An arginine sits midway along the helix that forms one side of this site on the target, a bacterial DUF503 domain-containing protein. Acidic and basic side chains flank it, and beyond the helix a short loop leads into a leucine-rich strand.

Target sequence: MHAAALRVELRIPEARSLKAKRRVLQSVVSELRNRMSLSVAEIDHHDEWQRSTVGVAIVAGGNADLEKRIAAVRRMLSERVDLELLEIVLSHLEDPE

Starting design, a 94-residue minibinder: PSRRERTRAEMRVALEAAVGIVEQIEARLAKAPDHPKLERMKRRMARLKGTIGKIRDEPEKHSLPEARILLEEAQSAKDHFVKTLAAVRAELAQ

The predicted pose of the binder on its target:
Amino acid sequence: MHAAALRVELRIPEARSLKAKRRVLQSVVSELRNRMSLSVAEIDHHDEWQRSTVGVAIVAGGNADLEKRIAAVRRMLSERVDLELLEIVLSHLEDPE
Amino acid sequence: PSRRERTRAEMRVALEAAVGIVEQIEARLAKAPDHPKLERMKRRMARLKGTIGKIRDEPEKHSLPEARILLEEAQSAKDHFVKTLAAVRAELAQ
Repeated sequence: MHAAALRVELRIPEARSLKAKRRVLQSVVSELRNRMSLSVAEIDHHDEWQRSTVGVAIVAGGNADLEKRIAAVRRMLSERVDLELLEIVLSHLEDPE
Repeated sequence: PSRRERTRAEMRVALEAAVGIVEQIEARLAKAPDHPKLERMKRRMARLKGTIGKIRDEPEKHSLPEARILLEEAQSAKDHFVKTLAAVRAELAQ
């Protein structure tokens, strides 16, 4: 099994309302979900204008592809101008021995 | 050497390379003009350096793919920094 879960911690420094925050998050979720074909959910900080925690799940055919997909997520988030990537907490899914 | 020892050595090499790139960017940022886009880059470098440091402090809790991802991030950040600095300098020259 080649799978990982990412807990992505974001700041949206220019958001001055929940509506403004949701506009940024909808764009991020759409890019992850539709362009990168990943499973995505908002999982925390729902009531905060400038914070969000987003969960991302990735399944890949091999470790190299999994690596590339994780790197692509990190790069995309790091280069966006409308948010700041604070942290990604990575968990690999492994089969029991 | 064992596979475990080779993996640890490869992780060390990747993280050292990543830190080197981050430090090169930081040195250039220290001499660059004040600009919001460059301040964002400074914060990005500080966070990346902190993440690399956590892995270096507890390598047994991390993996070679994690280290490779951070090296790729540092390399991508260098390319992005060069483009950002050029754009800022062009803007300020007007």

The binder met the target with its second and third helices. Helix 2 presented a row of arginines to the target's Ser78, the loop and the strand around Glu84. Helix 3 ran along the target helix from Glu67, past the central Arg74, to Glu79. All structures and outcomes here were computed, and none was confirmed by experiment. Each swap was made in the binder and judged against the reference, the best design up to that point.

## Design 1: Arg43Gly

Arg43Gly was predicted to impair binding. In the starting design, this helix 2 arginine formed a salt bridge with the target's Glu84. Glycine has no side chain to pair with a carboxylate and also tends to loosen a helix. Either could have mattered, but the variant could not be placed reliably on the target.

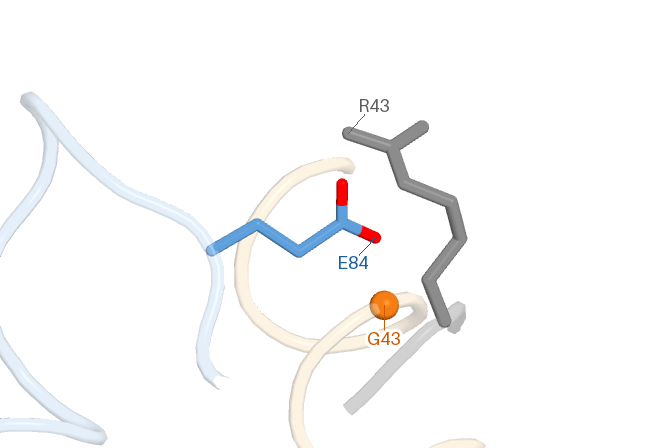
Arg43Gly beside target Glu84, with the old side chain in gray, the new residue in orange and the target in blue. Dashes in these pictures mark polar contacts in a single prediction; the text follows the consensus of the predictions, so the two can differ.

## Design 2: Arg43Asn

Arg43Asn was also expected to hurt, so the starting design remained the reference. Again no trustworthy pose emerged. Asparagine can form hydrogen bonds but is short and neutral, which suggests that pairing with the target's Glu84 called for arginine's length, its charge or both.

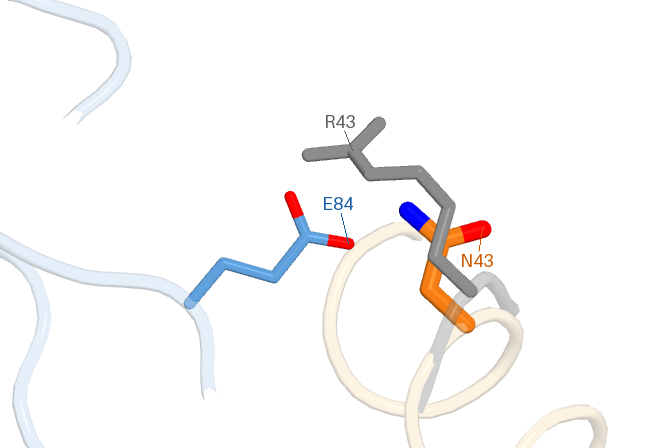
Arg43Asn, shown with target Glu84.

## Design 3: Thr51Glu

Thr51Glu was predicted to improve binding greatly and became the reference. The threonine, farther along helix 2, had made no consistent contact, whereas the longer, acidic glutamate formed a salt bridge with the target's Arg74.

The binder's Arg47 changed partners too, giving up its salt bridge to target Glu84, hydrogen bonding to target Ser78 and coming close to Arg74. Binder Arg43 now lay against Glu84. Glu51 probably helped both by pairing directly and by easing the repulsion between Arg47 and Arg74.

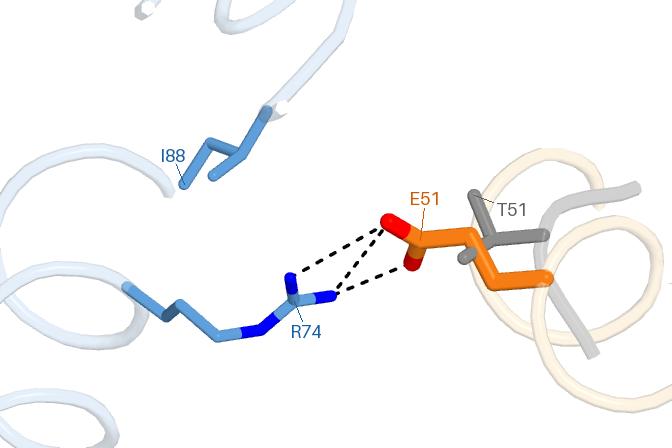
Thr51Glu with target Arg74 and Ile88.

## Design 4: Arg47Val

With Arg47Val, binding was predicted to be severely impaired. Despite sitting near the like charge of target Arg74, the arginine had hydrogen bonded to the target's Ser78 and rested against its Leu85, linking helix and strand. Valine is presumably too short to span that gap, though the variant's placement was too uncertain to show it.

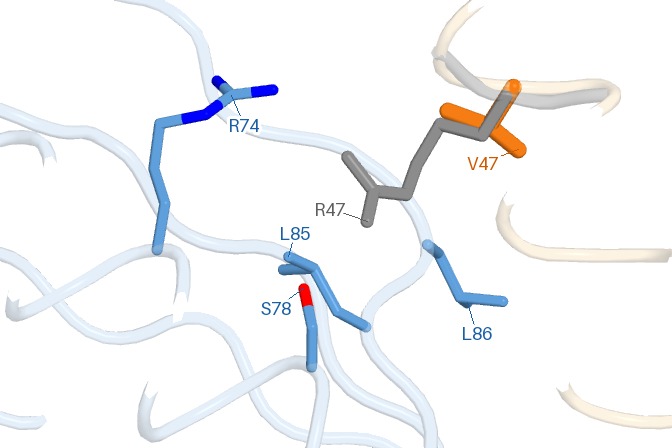
Arg47Val laid onto the reference pose, with target Arg74, Ser78, Leu85 and Leu86.

## Design 5: Arg3Ser

Arg3Ser left predicted binding essentially unchanged and was not carried forward. The position lies on helix 1, and neither arginine nor serine kept a lasting contact with the target, so there was apparently little to gain or lose.

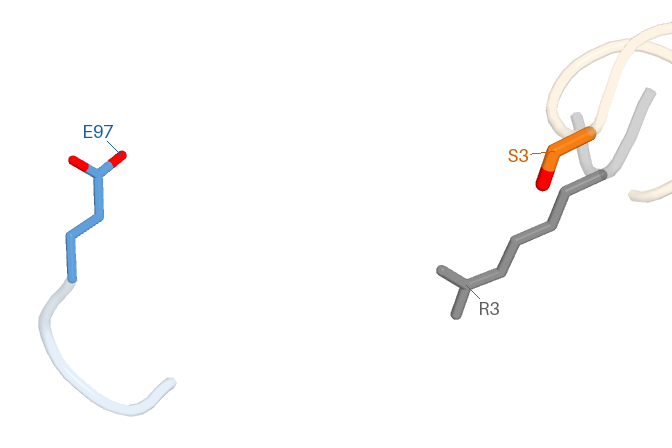
Arg3Ser, with target Glu97 drawn.

## Design 6: Arg68Val

Arg68Val was expected to hurt badly. This helix 3 arginine had formed a salt bridge with target Glu67, and valine still touched that glutamate but could not balance its charge. The binder's Glu72 also lost contact with target Ala71. A hydrogen bond gained between binder Ser76 and target Glu79 evidently did not make up the difference.

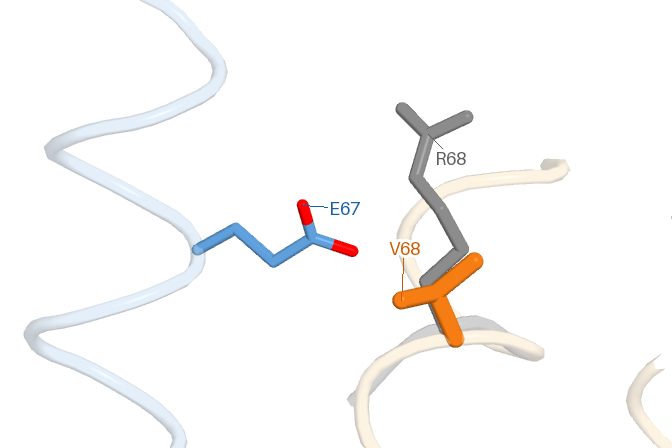
Arg68Val next to target Glu67.

## Design 7: Glu51Phe

Glu51Phe was predicted to impair binding sharply. It removed the carboxylate that paired with target Arg74, and no dependable arrangement of the complex was found. An aromatic ring can stack on an arginine, but the preference for glutamate over both threonine and phenylalanine points to charge as the useful property here.

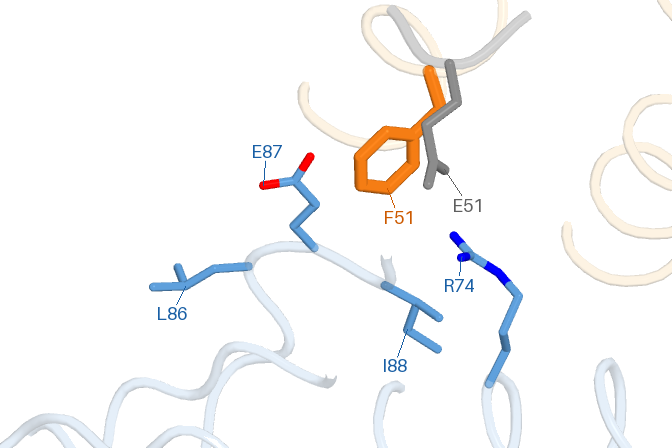
Glu51Phe with target Arg74, Leu86, Glu87 and Ile88.

## Design 8: Glu73Trp

The swap Glu73Trp was expected to hurt a great deal. From helix 3, the glutamate had lain along target Arg74, formed a salt bridge with it and hydrogen bonded to target Ser78. The variant had no well-defined pose. Tryptophan lacks the charge and was probably too bulky for this polar spot.

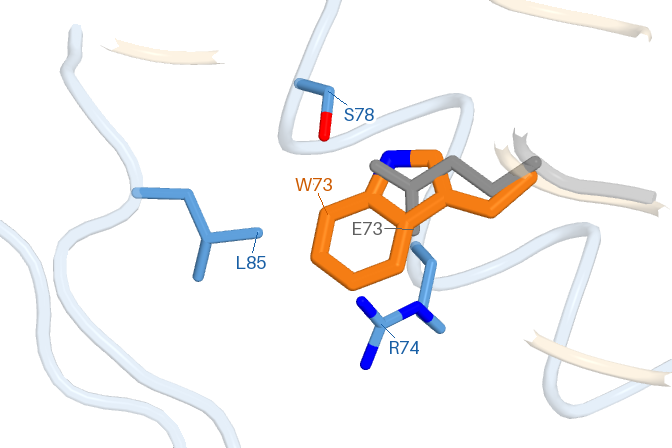
Glu73Trp superimposed on the reference pose, with target Arg74, Ser78 and Leu85.

## Design 9: Arg47Leu

For Arg47Leu, the prediction was strongly impaired binding. Leucine is longer than valine and better suited to a helix, yet it too left the binder's position unresolved. Neither can replace the hydrogen bond to target Ser78, so a hydrophobic partner for target Leu85 seems insufficient without arginine's reach and polar tip.

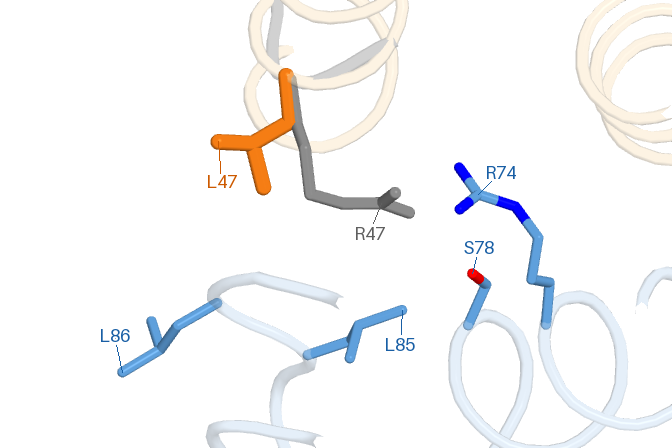
Arg47Leu placed on the reference pose, with target Arg74, Ser78, Leu85 and Leu86.

## Design 10: Arg68Asp

Arg68Asp was predicted to impair binding by a wide margin. Where the arginine had paired with target Glu67, aspartate brought a negative charge close to it. Turning an attraction into a repulsion is the simplest explanation.

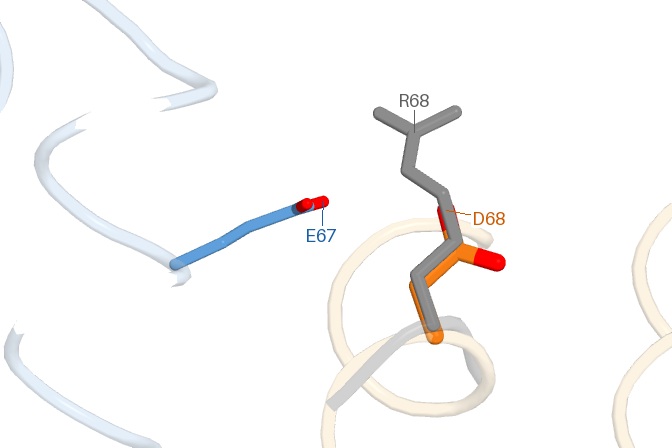
Arg68Asp beside target Glu67.

## Design 11: Ile69Lys

Ile69Lys was expected to hurt severely. The isoleucine, on helix 3, had nestled against the target's Glu67 and Ile70, a nonpolar contact within a largely charged interface. Lysine would bring a charge into that patch, where it might be partly cut off from water. This remains an inference, since the variant gave no reliable pose.

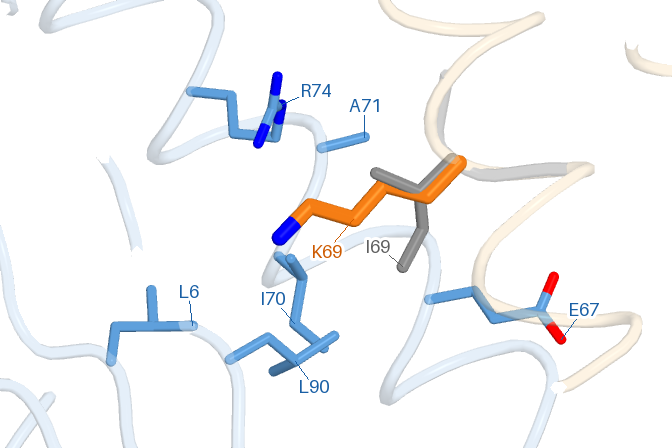
Ile69Lys overlaid on the reference pose, with target Leu6, Glu67, Ile70, Ala71, Arg74 and Leu90.

## Design 12: Arg68Lys

Arg68Lys was predicted to impair binding, though less than valine or aspartate at this position. Lysine kept the positive charge but only grazed target Glu67, and the salt bridge was gone. Charge alone apparently did not suffice: arginine reaches farther, and its flat guanidinium group is well shaped to meet a carboxylate.

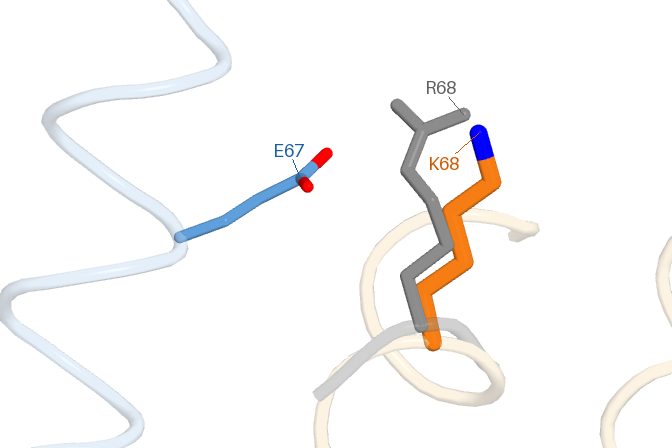
Arg68Lys, shown with target Glu67.

## Design 13: Arg68Ser

Arg68Ser was likewise expected to hurt. Serine scarcely reached target Glu67, so that salt bridge was lost again, while another appeared between binder Arg44 and target Glu79. The new pairing may explain why the penalty was milder than with valine or aspartate. Serine also avoids valine's branching and aspartate's repulsion.

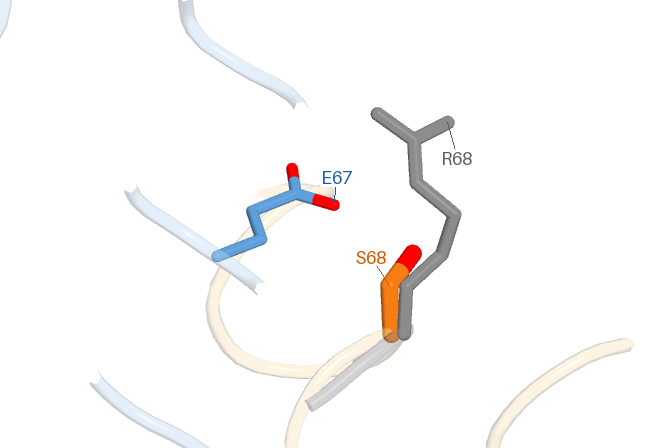
Arg68Ser and target Glu67.

## Design 14: His80Arg

With His80Arg, binding was predicted to be impaired. The binder's histidine, on helix 3, had leaned on target Glu79, and arginine turned that contact into a salt bridge. That looks favorable, so the contacts do not explain the result. An added charge pair is no guarantee of a better design.

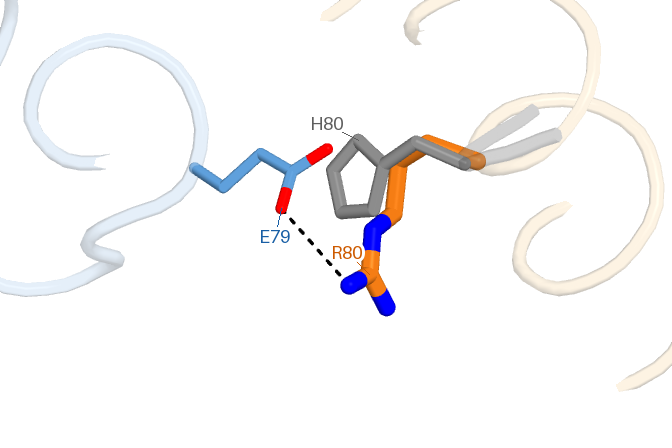
Binder swap His80Arg beside target Glu79.

## Design 15: Ile69Leu

Ile69Leu was expected to hurt, although less than lysine there. Leucine stayed against target Ile70 but touched Ala71 in place of Glu67, and the neighboring binder Arg68 lost its salt bridge to Glu67. Leucine differs from isoleucine only in its branching, so shape seems to have mattered, perhaps by keeping the adjacent charge pair aligned.

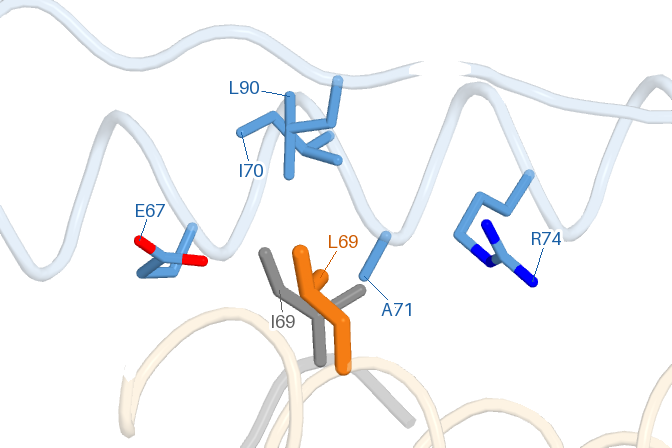
Ile69Leu among target Glu67, Ile70, Ala71, Arg74 and Leu90.

## Design 16: Glu72Leu

Glu72Leu was predicted to improve binding and joined Thr51Glu in the reference. The helix 3 glutamate had touched target Ala71 and formed a salt bridge with target Arg75. Leucine gave up that bridge and settled against the target's Glu67, Lys68 and Ala71. The small alanine and the carbon stems of its charged neighbors probably offered a good nonpolar seat.

Elsewhere, binder Arg44 gained a salt bridge to target Glu79 and binder Arg68 fitted more closely against Glu67, while binder Arg43 lost its close packing with target Glu84.

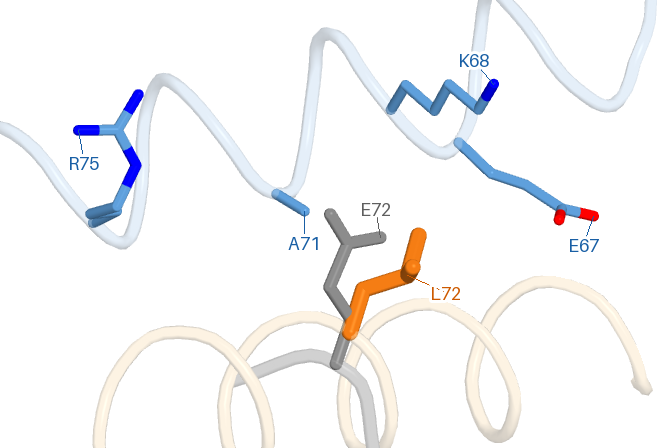
Glu72Leu with target Glu67, Lys68, Ala71 and Arg75.

## Design 17: Pro65Ser

Pro65Ser was expected to help and was carried into the reference. The proline, near the start of helix 3, had rested against target Glu67. Serine preserved that contact and added hydrogen bonds to the target's Asn63 and Glu67. Unlike proline, it has a hydroxyl and a backbone NH to donate, which likely suited this polar end of the target helix.

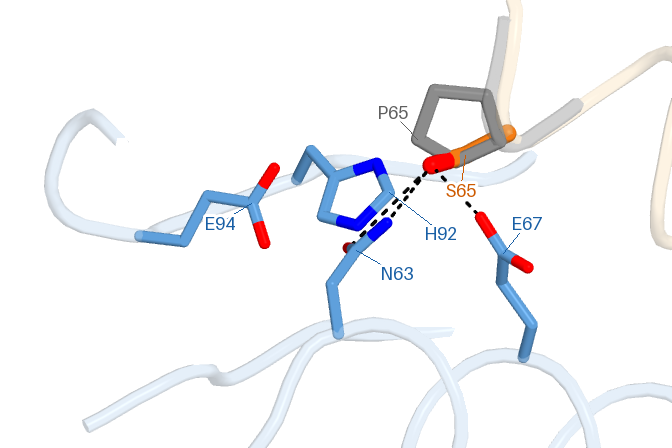
Pro65Ser with target Asn63, Glu67, His92 and Glu94.

## Design 18: Glu66Leu

Glu66Leu was predicted to impair binding, and the reference stood. Glutamate and leucine alike only brushed target Leu90 from this helix 3 position, so the swap bought no real hydrophobic contact. Binder Arg40 lost its hydrogen bond to the backbone of target Ser78, which may have contributed, but the local contacts give no clear reason.

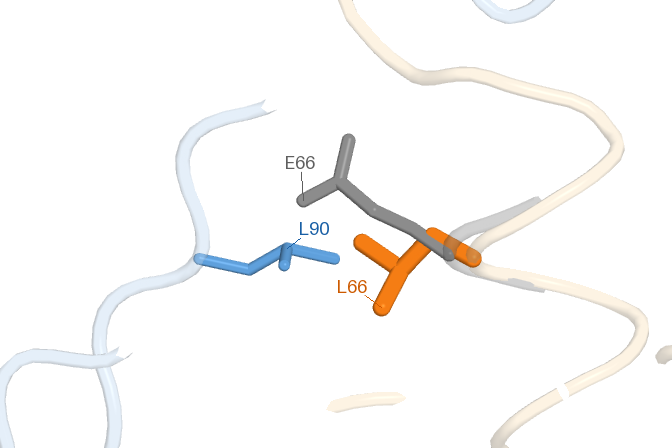
Glu66Leu near target Leu90.

## What the predictions favor

The best of the series was design 17, Thr51Glu + Pro65Ser + Glu72Leu, which was predicted to bind far better than the starting design.

Final sequence: PSRRERTRAEMRVALEAAVGIVEQIEARLAKAPDHPKLERMKRRMARLKGEIGKIRDEPEKHSLSEARILLLEAQSAKDHFVKTLAAVRAELAQ

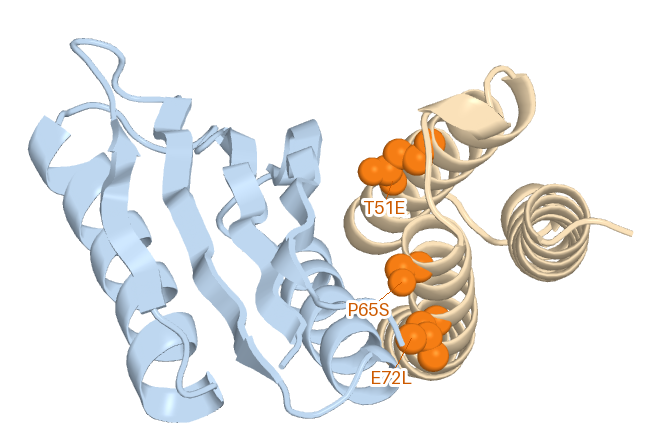
The whole final complex, with the target in pale blue, the binder in pale orange and the side chains from Thr51Glu + Pro65Ser + Glu72Leu as orange spheres.

Against this target, the predictions favor acidic side chains at binder positions 51 and 73, converging on the target's Arg74 from separate helices. Around them they favor arginines: at 43 for target Glu84, at 47 for target Ser78 and Leu85, and at 68 for target Glu67, where even lysine fell short. In the final model, binder Arg40 also held the backbone around the target's loop and Arg44 paired with target Glu79, though neither was varied.

Along the target helix, they favor isoleucine at binder position 69 and leucine at 72 to cover the patch around Ile70 and Ala71. A small hydrogen-bonding serine is preferred to proline at binder position 65, histidine to arginine at 80, and glutamate to leucine at 66.

They weigh against shortening the arginines at 43, 47 and 68, placing an acid at 68 or a lysine at 69, and replacing the glutamates at 51 and 73 with aromatic rings. Salt bridges are best judged in their surroundings, since a design that gained one at 80 ranked lower and a design that traded one for nonpolar packing at 72 ranked higher.